Researcher: The target is the anti-sigma factor antagonist from Geobacillus: MIVNMEGVKYINSAGLGVIADSVMAARARQKELVIAGVEGSLAEIFHIVKFSSFIKLFATEKEAMDYFSGE

The starting antibody Fv, with heavy (HC) and light (LC) chains each numbered sequentially, is: VH: QVQLKESGPGLVAPSQSLSITCTVSGFSLTDYDVHWVRQPPGKGLEWLGVIYFFGMTAYNSALMSRVSISKDNSKSQVFLKMKSLQTDDTAMYYCARLDIKIDSGYSRMDYWGQGTSVTVSS VL: QAVVTQESALTTSPGETVTLTCRSSTGAVTTSNYANWVQEKPDHLFTGLIGGTSNRIPGVPARFSGSLIGDKAALTITGAQTEDEAIYFCALDFDPVWVFGGGTKLTVL

The predicted pose of the binder on its target:
């Protein structure tokens, strides 16, 4: 599953919490959730809060789709 | 006013489990990370782990088989569980808040609890 | 696992400038380690001073500053005061694991 955040410049702790809950729900079903459209200021947010340590992030949706194709 | 307060059992027998509760006020657990740290008598600080505001955890690799951290956001409580205690687990146990300022690129352990003493003795 | 090393003890006098250092066994300390400085006073009173290398926590006196000096993180007290007598710990973020130094006992005479 891919969450595309293209065009998103900011996200608060509540939004990060929803994404984290979605990741954990997918893992419980033996599925993987990744995030696309992570660049610029959004990438900095995800790095400092340690999201990048737990969730796969891609700059573009195509890169995320290629990731699943190469399993 | 930001406060953290640890509450634990005081005395634990060897091989038993430890449960400590960190009760927080003046902030939401959905906005801040909480770290657990201990200090054995006459020694320095040892980081035990963290629960992130988004609910995931990370642990000291030397202790990760014995340590579990969880929280209840609605009750403003963070829980530390440790199993298989030995006498060298005797320490003061602290919770501390980590403040992250995304725009300024820093993370700071700004507020600490007063600590709770845990003695592991037969 | 990384080891974080601090001076065991330092002595200074009121009005003097003193610098405490924090070294990593894995290499040079960088801004990506988000160096934190924490003060311990009797009895077990812990107060954050600095995080993210140099960012002073609100309410901390301006005489406390953080920096990188060479390959180490540093806490500088410019014009030390008698109330600054305490134990100072640094902590480094090794993503996602944090490691504390052994602490520096600062004596102000």
């Amino acid at each position: 599953m891919i969450v595309n955040m293209e065009g998103v410049k900011y996200i608060n702790s509540a939004g990060l919490g929803v994404i984290a809950d979605s990741v954990m729900a997918a893992r419980a079903r033996q599925k993987e959730l990744v995030i696309a459209g992570v660049e610029g200021s959004l990438a900095e947010i995800f790095h400092i809060v340690k999201f990048s340590s737990f969730i796969k992030l891609f700059a573009t949706e195509k890169e995320a789709m290629d990731y699943f194709s190469g399993e | 006013q930001v406060q953290l307060k640890e509450s634990g059992p005081g005395l634990v027998a060897p091989s038993q489990s430890l449960s400590i509760t960190c009760t927080v006020s003046g902030f939401s657990l959905t906005d801040y990370d909480v770290h657990w740290v201990r200090q054995p008598p006459g020694k320095g600080l040892e980081w035990l782990g963290v629960i992130y505001f988004f609910g995931m955890t990370a642990y000291n690799s030397a202790l990760m088989s014995r340590v579990s951290i969880s929280k209840d956001n609605s009750k403003s409580q963070v829980f530390l569980k440790m199993k298989s205690l030995q006498t060298d687990d005797t320490a003061m146990y602290y919770c501390a808040r980590l403040d992250i300022k995304i725009d300024s690129g820093y993370s700071r352990m700004d507020y600490w609890g007063q600590g709770t003493s845990v003695t592991v003795s037969s | 696992q990384a080891v974080v090393t601090q001076e065991s003890a330092l002595t200074t006098s009121p009005g003097e400038t003193v610098t405490l250092t924090c070294r990593s066994s894995t290499g040079a300390v960088t801004t990506s380690n988000y160096a934190n400085w924490v003060q311990e006073k009797p009895d077990h009173l812990f107060t954050g001073l600095i995080g993210g290398t140099s960012n002073r926590i609100p309410g901390v006196p301006a005489r406390f500053s953080g920096s990188l000096i060479g390959d180490k993180a540093a806490l500088t007290i410019t014009g030390a005061q008698t109330e600054d007598e305490a134990i100072y710990f640094c902590a480094l973020d090794f993503d996602p694991v944090w490691v504390f130094g052994g602490g520096t006992k600062l004596t102000v005479l």

Modeller: Every structure and binding outcome here is predicted, and none is measured.

Researcher: Can you tell me whether HC Phe53→Ile damages the interface? The phenylalanine, in CDR-H2, rests against target Ser13, Leu16 and Val49.

Modeller: Yes, predicted binding suffers badly. The variant cannot be placed on the target reliably, so its contacts are unknown. Isoleucine may be too small to replace the ring.

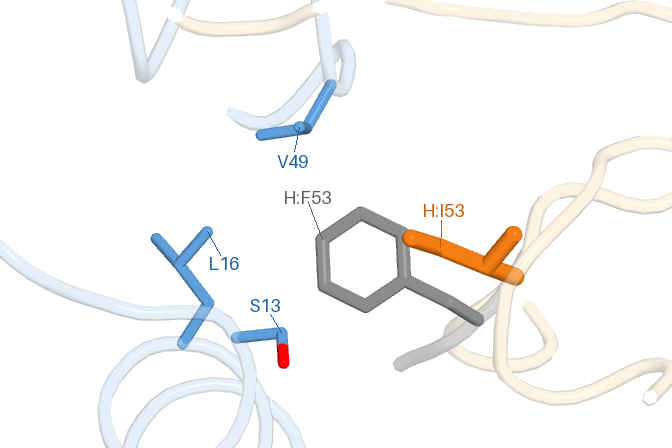
HC Phe53→Ile, with the old side chain gray, the new one orange, and target Ser13, Leu16 and Val49 blue. Dashes in these pictures mark polar contacts in a single prediction; the text follows the consensus of the predictions, so the two can differ.

Researcher: HC Thr30, in CDR-H1, only grazes target Ser13. Does Thr30→Ile favour binding or disfavour it?

Modeller: The prediction favours it, and this becomes the template. Residue 30 gains a backbone hydrogen bond to target Ser13, and HC Met56 reaches target Ile55, although HC Ile102 loses target Val49. Isoleucine perhaps helps by repositioning the loop.

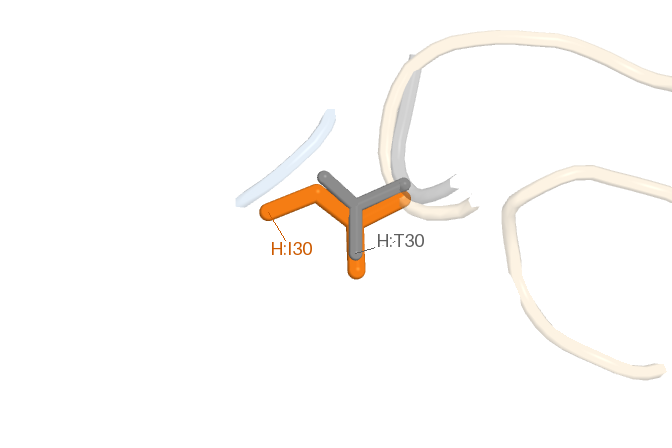
Close-up of HC Thr30→Ile.

Researcher: Given that backbone bond, does HC Ile30→Glu improve complementarity?

Modeller: No, predicted binding worsens. Glutamate merely brushes target Ser13, without the bond. A charge may suit this loop position poorly.

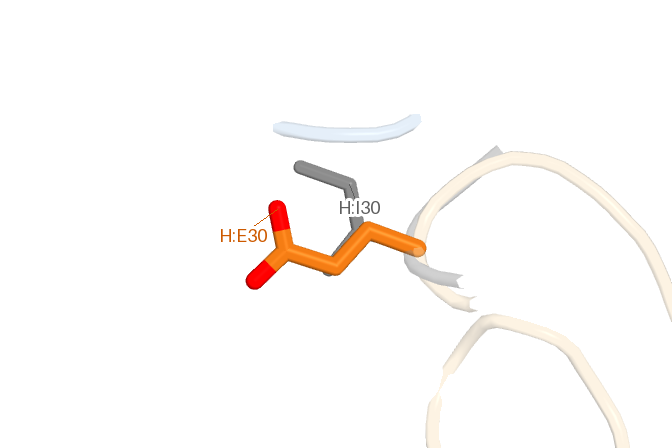
Close-up of HC Ile30→Glu.

Researcher: HC Phe54, in CDR-H2, contacts target Ala20, Phe51 and Phe54. Does HC Phe54→Ile harm the interface?

Modeller: Yes, binding is expected to suffer. Isoleucine keeps only target Phe51, and HC Ile30 loses its hydrogen bond. The shorter, branched side chain probably cannot span this hydrophobic patch.

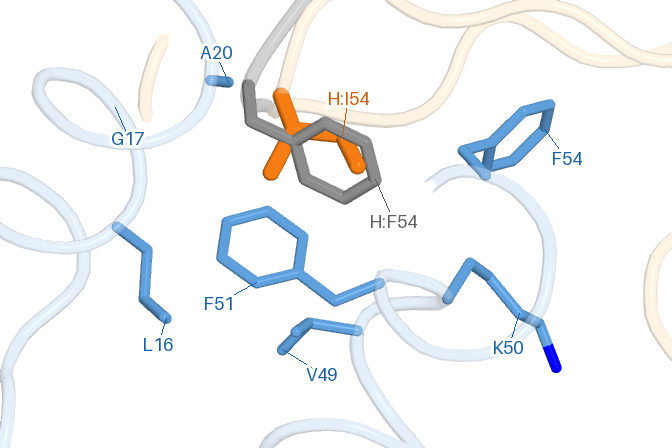
HC Phe54→Ile beside target Ala20, Phe51 and Phe54.

Researcher: Does HC Phe54→Tyr/Arg108→Glu favour or disfavour binding? It changes that same ring and a CDR-H3 arginine with no stable target contact.

Modeller: It favours predicted binding, and both substitutions enter the template. HC Tyr54 lies against target Ala20, Val49 and Phe51 and hydrogen-bonds to the Val49 backbone. HC Glu108 makes no lasting contact, and the HC Ile30 bond disappears. Keeping the ring while adding a hydroxyl is a plausible advantage, but the two substitutions' effects cannot be separated.

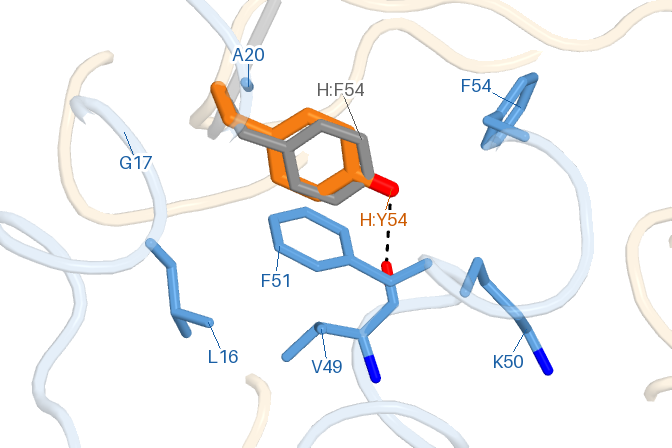
HC Phe54→Tyr beside target Ala20, Val49 and Phe51.

Researcher: In CDR-H2, Tyr52 meets target Lys50 and Phe54, while Phe53 covers target Ser13, Leu16 and Val49. Does HC Tyr52→Lys/Phe53→Tyr improve the fit?

Modeller: No, modelled binding worsens sharply. HC Tyr53 keeps the same partners, but HC Lys52 retains only target Phe54, and HC Ile100 loses target Val49. Repulsion from target Lys50 could contribute, as could a hydroxyl in largely nonpolar surroundings.

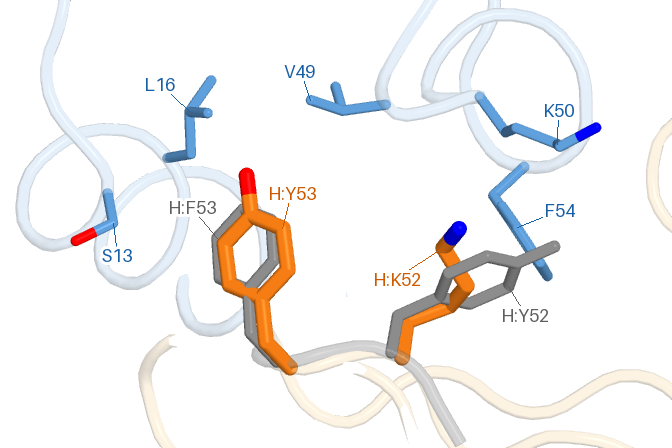
HC Tyr52→Lys/Phe53→Tyr with target Ser13, Leu16, Val49, Lys50 and Phe54.

Researcher: Would HC Tyr54→Ile damage the interface, where tyrosine touches target Ala20, Val49 and Phe51?

Modeller: Yes, predicted binding weakens. Isoleucine again reaches only target Phe51, and it cannot hydrogen-bond to the target Val49 backbone. This site seems to need a longer reach.

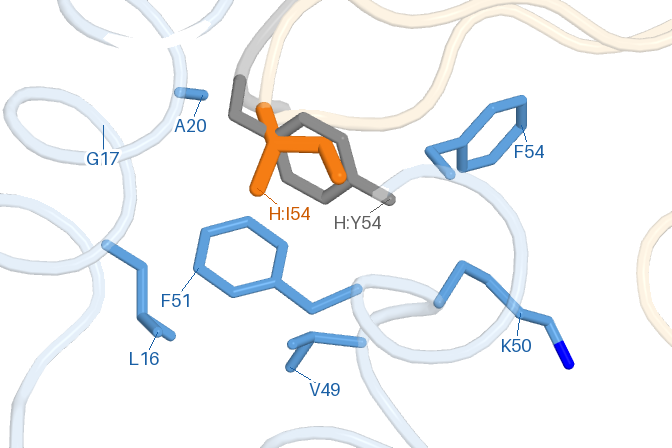
HC Tyr54→Ile near target Ala20, Val49 and Phe51.

Researcher: HC Ile30 now just brushes target Ser13. LC Asp95, in CDR-L3, forms a salt bridge with target Lys50 and a hydrogen bond with target Ser53. Does HC Ile30→Phe/LC Asp95→Pro help or hinder binding?

Modeller: Neither, the prediction suggests, so the template stays. Phenylalanine still grazes target Ser13, while proline touches target Lys50 without either polar bond. Those bonds may add little, perhaps because water competes for them.

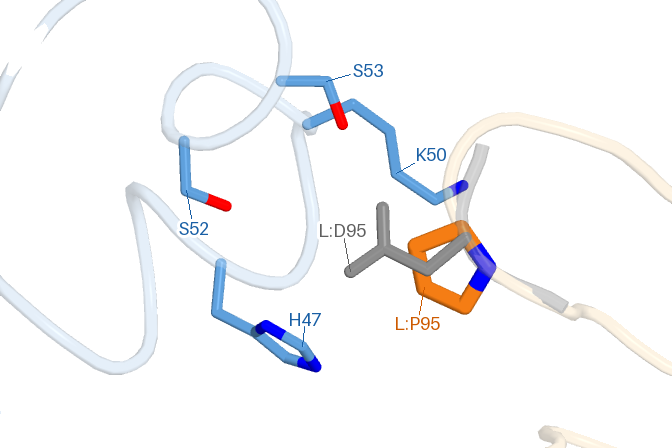
LC Asp95→Pro near target Lys50 and Ser53.

Researcher: LC Tyr34, in CDR-L1, leans on target Ile48. Does Tyr34→Pro improve complementarity?

Modeller: No, predicted binding is about unchanged, and tyrosine stays. Proline has no persistent target contact, so this piece of packing appears dispensable.

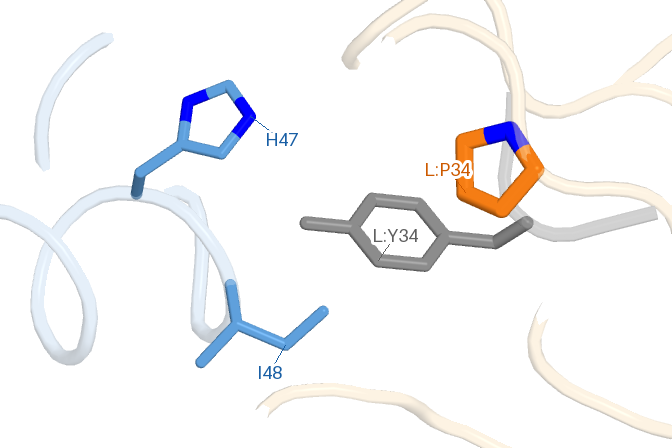
LC Tyr34→Pro with target His47 and Ile48.

Researcher: LC Asp93, in CDR-L3, also forms a salt bridge with target Lys50. Does Asp93→Gln damage the interface?

Modeller: Yes, computed binding suffers. Glutamine hydrogen-bonds to that lysine, but a neutral amide probably cannot replace the charge attraction.

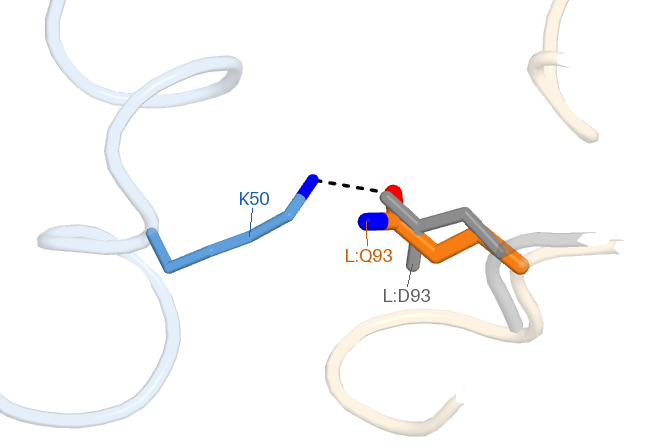
LC Asp93→Gln beside target Lys50.

Researcher: Is HC Tyr52→Ser favourable or unfavourable? The ring sits against target Lys50 and Phe54.

Modeller: Unfavourable for predicted binding. Serine holds neither contact, and HC Met56 loses target Ala20 and Val23. The ring likely supplies packing and helps position its loop.

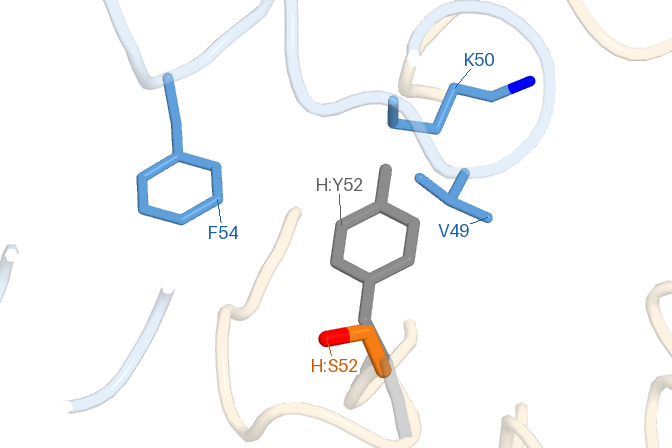
HC Tyr52→Ser with target Val49, Lys50 and Phe54.

Researcher: HC Asp33, in CDR-H1, has no consistent target contact. Does Asp33→Ser improve the fit?

Modeller: Yes, predicted binding improves, and this variant becomes the template. Serine has no regular partner either, but HC Tyr54 and LC Pro96 gain target Phe54, and HC Met56 regains target Ile55. The benefit looks indirect, possibly from removing a charge near the interface.

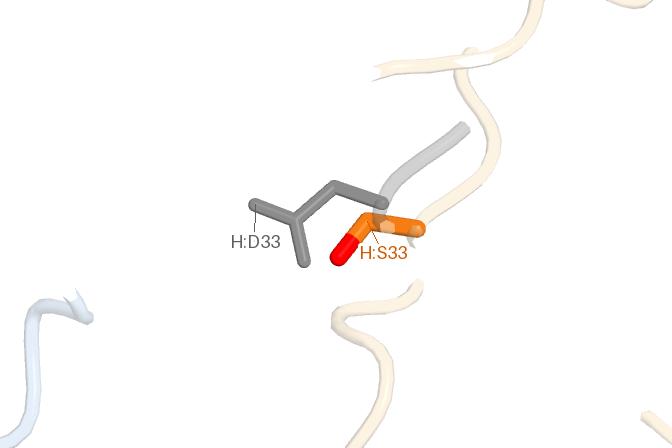
Close-up of HC Asp33→Ser.

Researcher: Does HC Gly55→Met hurt the interface? This CDR-H2 glycine makes no stable contact with the target.

Modeller: Yes, binding is predicted to decline. Methionine makes none either, so contacts do not explain it. The loop may need glycine's backbone freedom.

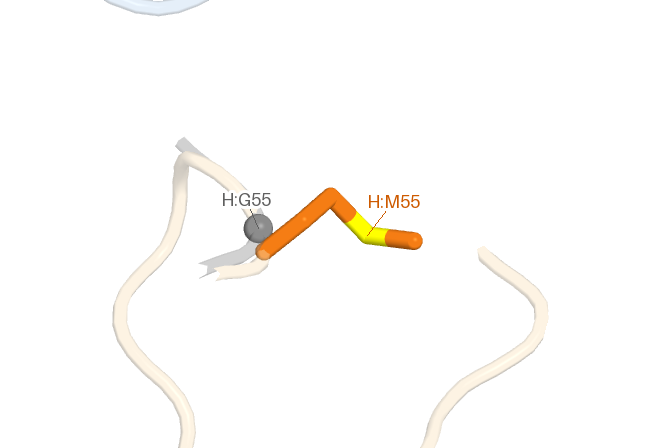
Close-up of HC Gly55→Met.

Researcher: HC Tyr52 contacts target Lys50 and Phe54, and LC Pro96, in CDR-L3, contacts target Ser53 and Phe54. Does HC Tyr52→Arg/LC Pro96→Arg favour binding or disfavour it?

Modeller: It strongly disfavours modelled binding. Both positions lose target Phe54 while keeping their other partner, and LC Asp95 loses its bond to target Ser53. Positive charge near target Lys50 is a likely cause, though neither substitution can be blamed alone.

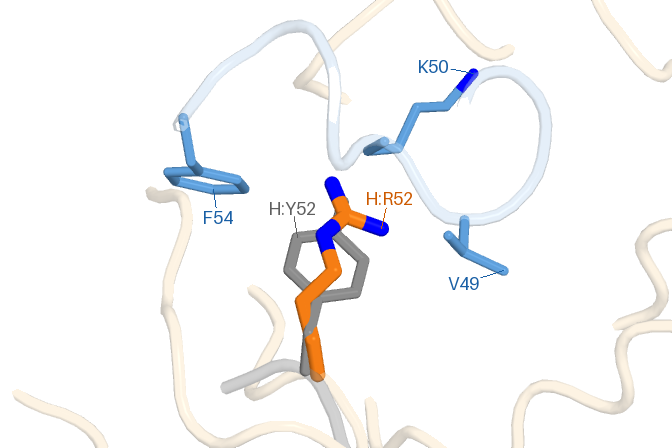
HC Tyr52→Arg with target Val49, Lys50 and Phe54.

Researcher: Does HC Phe53→Gln/Tyr54→Met improve complementarity? Together these rings cover target Ser13, Leu16, Ala20, Val49, Phe51 and Phe54.

Modeller: No, predicted binding is far worse. Glutamine has no steady partner. Methionine keeps target Ala20, Val49 and Phe51 but loses target Phe54 and the backbone hydrogen bond. Flexible chains probably replace this aromatic pair poorly.

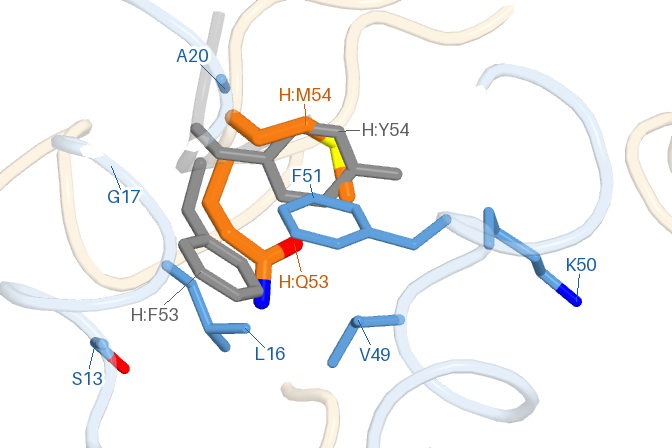
HC Phe53→Gln/Tyr54→Met with target Ser13, Leu16, Ala20, Val49 and Phe51.

Researcher: Would LC Asp93→Glu damage the interface, where aspartate pairs with target Lys50?

Modeller: Yes, binding is expected to suffer. Glutamate keeps the salt bridge and adds packing against the lysine, so the contacts leave this unexplained. Its extra length may strain the pairing.

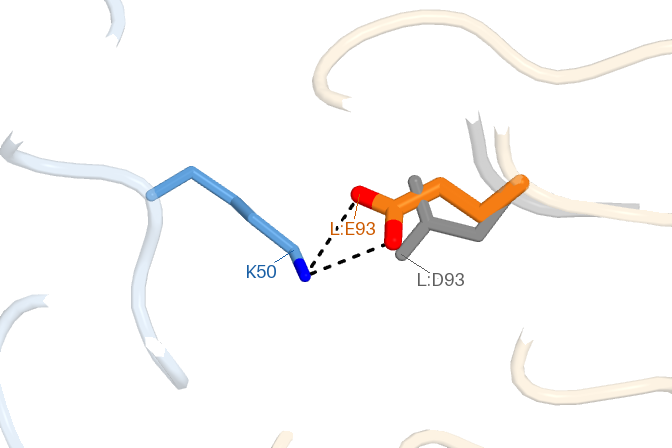
LC Asp93→Glu beside target Lys50.

Researcher: HC Ile30 lightly touches target Ser13 and Ala14. Does Ile30→Phe alone help or hinder binding?

Modeller: Neither, according to the prediction, so isoleucine stays. Phenylalanine only skims target Ser13, suggesting that either hydrophobic residue suits this peripheral position.

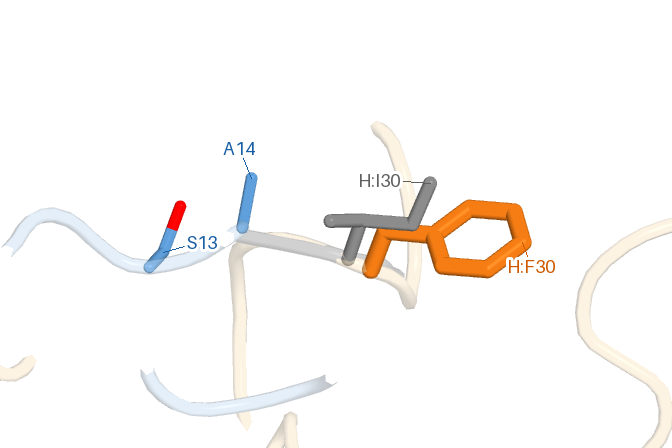
HC Ile30→Phe near target Ser13 and Ala14.

Researcher: Which design is best overall?

Modeller: The template carrying HC Thr30→Ile/Asp33→Ser/Phe54→Tyr/Arg108→Glu. It is predicted to bind far better than the start, with a confidently modelled interface.

Its sequence is: VH: QVQLKESGPGLVAPSQSLSITCTVSGFSLIDYSVHWVRQPPGKGLEWLGVIYFYGMTAYNSALMSRVSISKDNSKSQVFLKMKSLQTDDTAMYYCARLDIKIDSGYSEMDYWGQGTSVTVSS VL: QAVVTQESALTTSPGETVTLTCRSSTGAVTTSNYANWVQEKPDHLFTGLIGGTSNRIPGVPARFSGSLIGDKAALTITGAQTEDEAIYFCALDFDPVWVFGGGTKLTVL

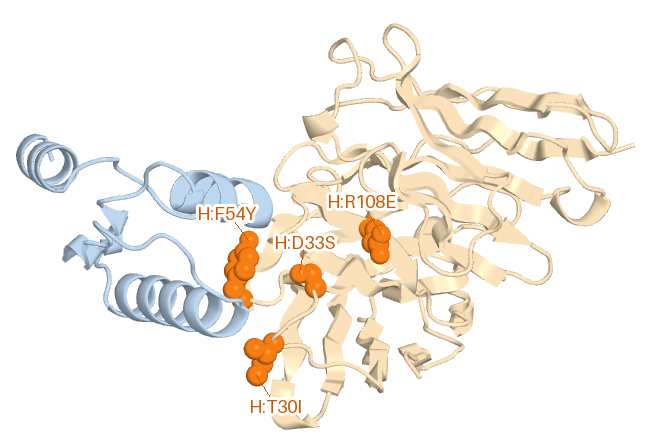
The final complex, with the target pale blue, the binder pale orange and the substituted side chains as orange spheres.

Researcher: What does this target want from a binder?

Modeller: The predictions favour aromatic residues at HC 52, 53 and 54, covering target Leu16, Ala20, Val49, Lys50, Phe51 and Phe54, with HC Tyr54 also bonding to the target Val49 backbone. HC Met56, Ile100 and Ile102 extend the hydrophobic contact and HC Asp31 bonds to target Ser13, though no variant tests them. Target Lys50 is best matched by aspartate at LC 93, where both charge and length seem to matter.

Around this core, they favour a hydrophobic residue at HC 30, serine over aspartate at HC 33 and glycine at HC 55, while LC 34 and 95 appear tolerant. They argue against replacing the CDR-H2 rings with smaller or flexible side chains, and against adding positive charge near target Lys50.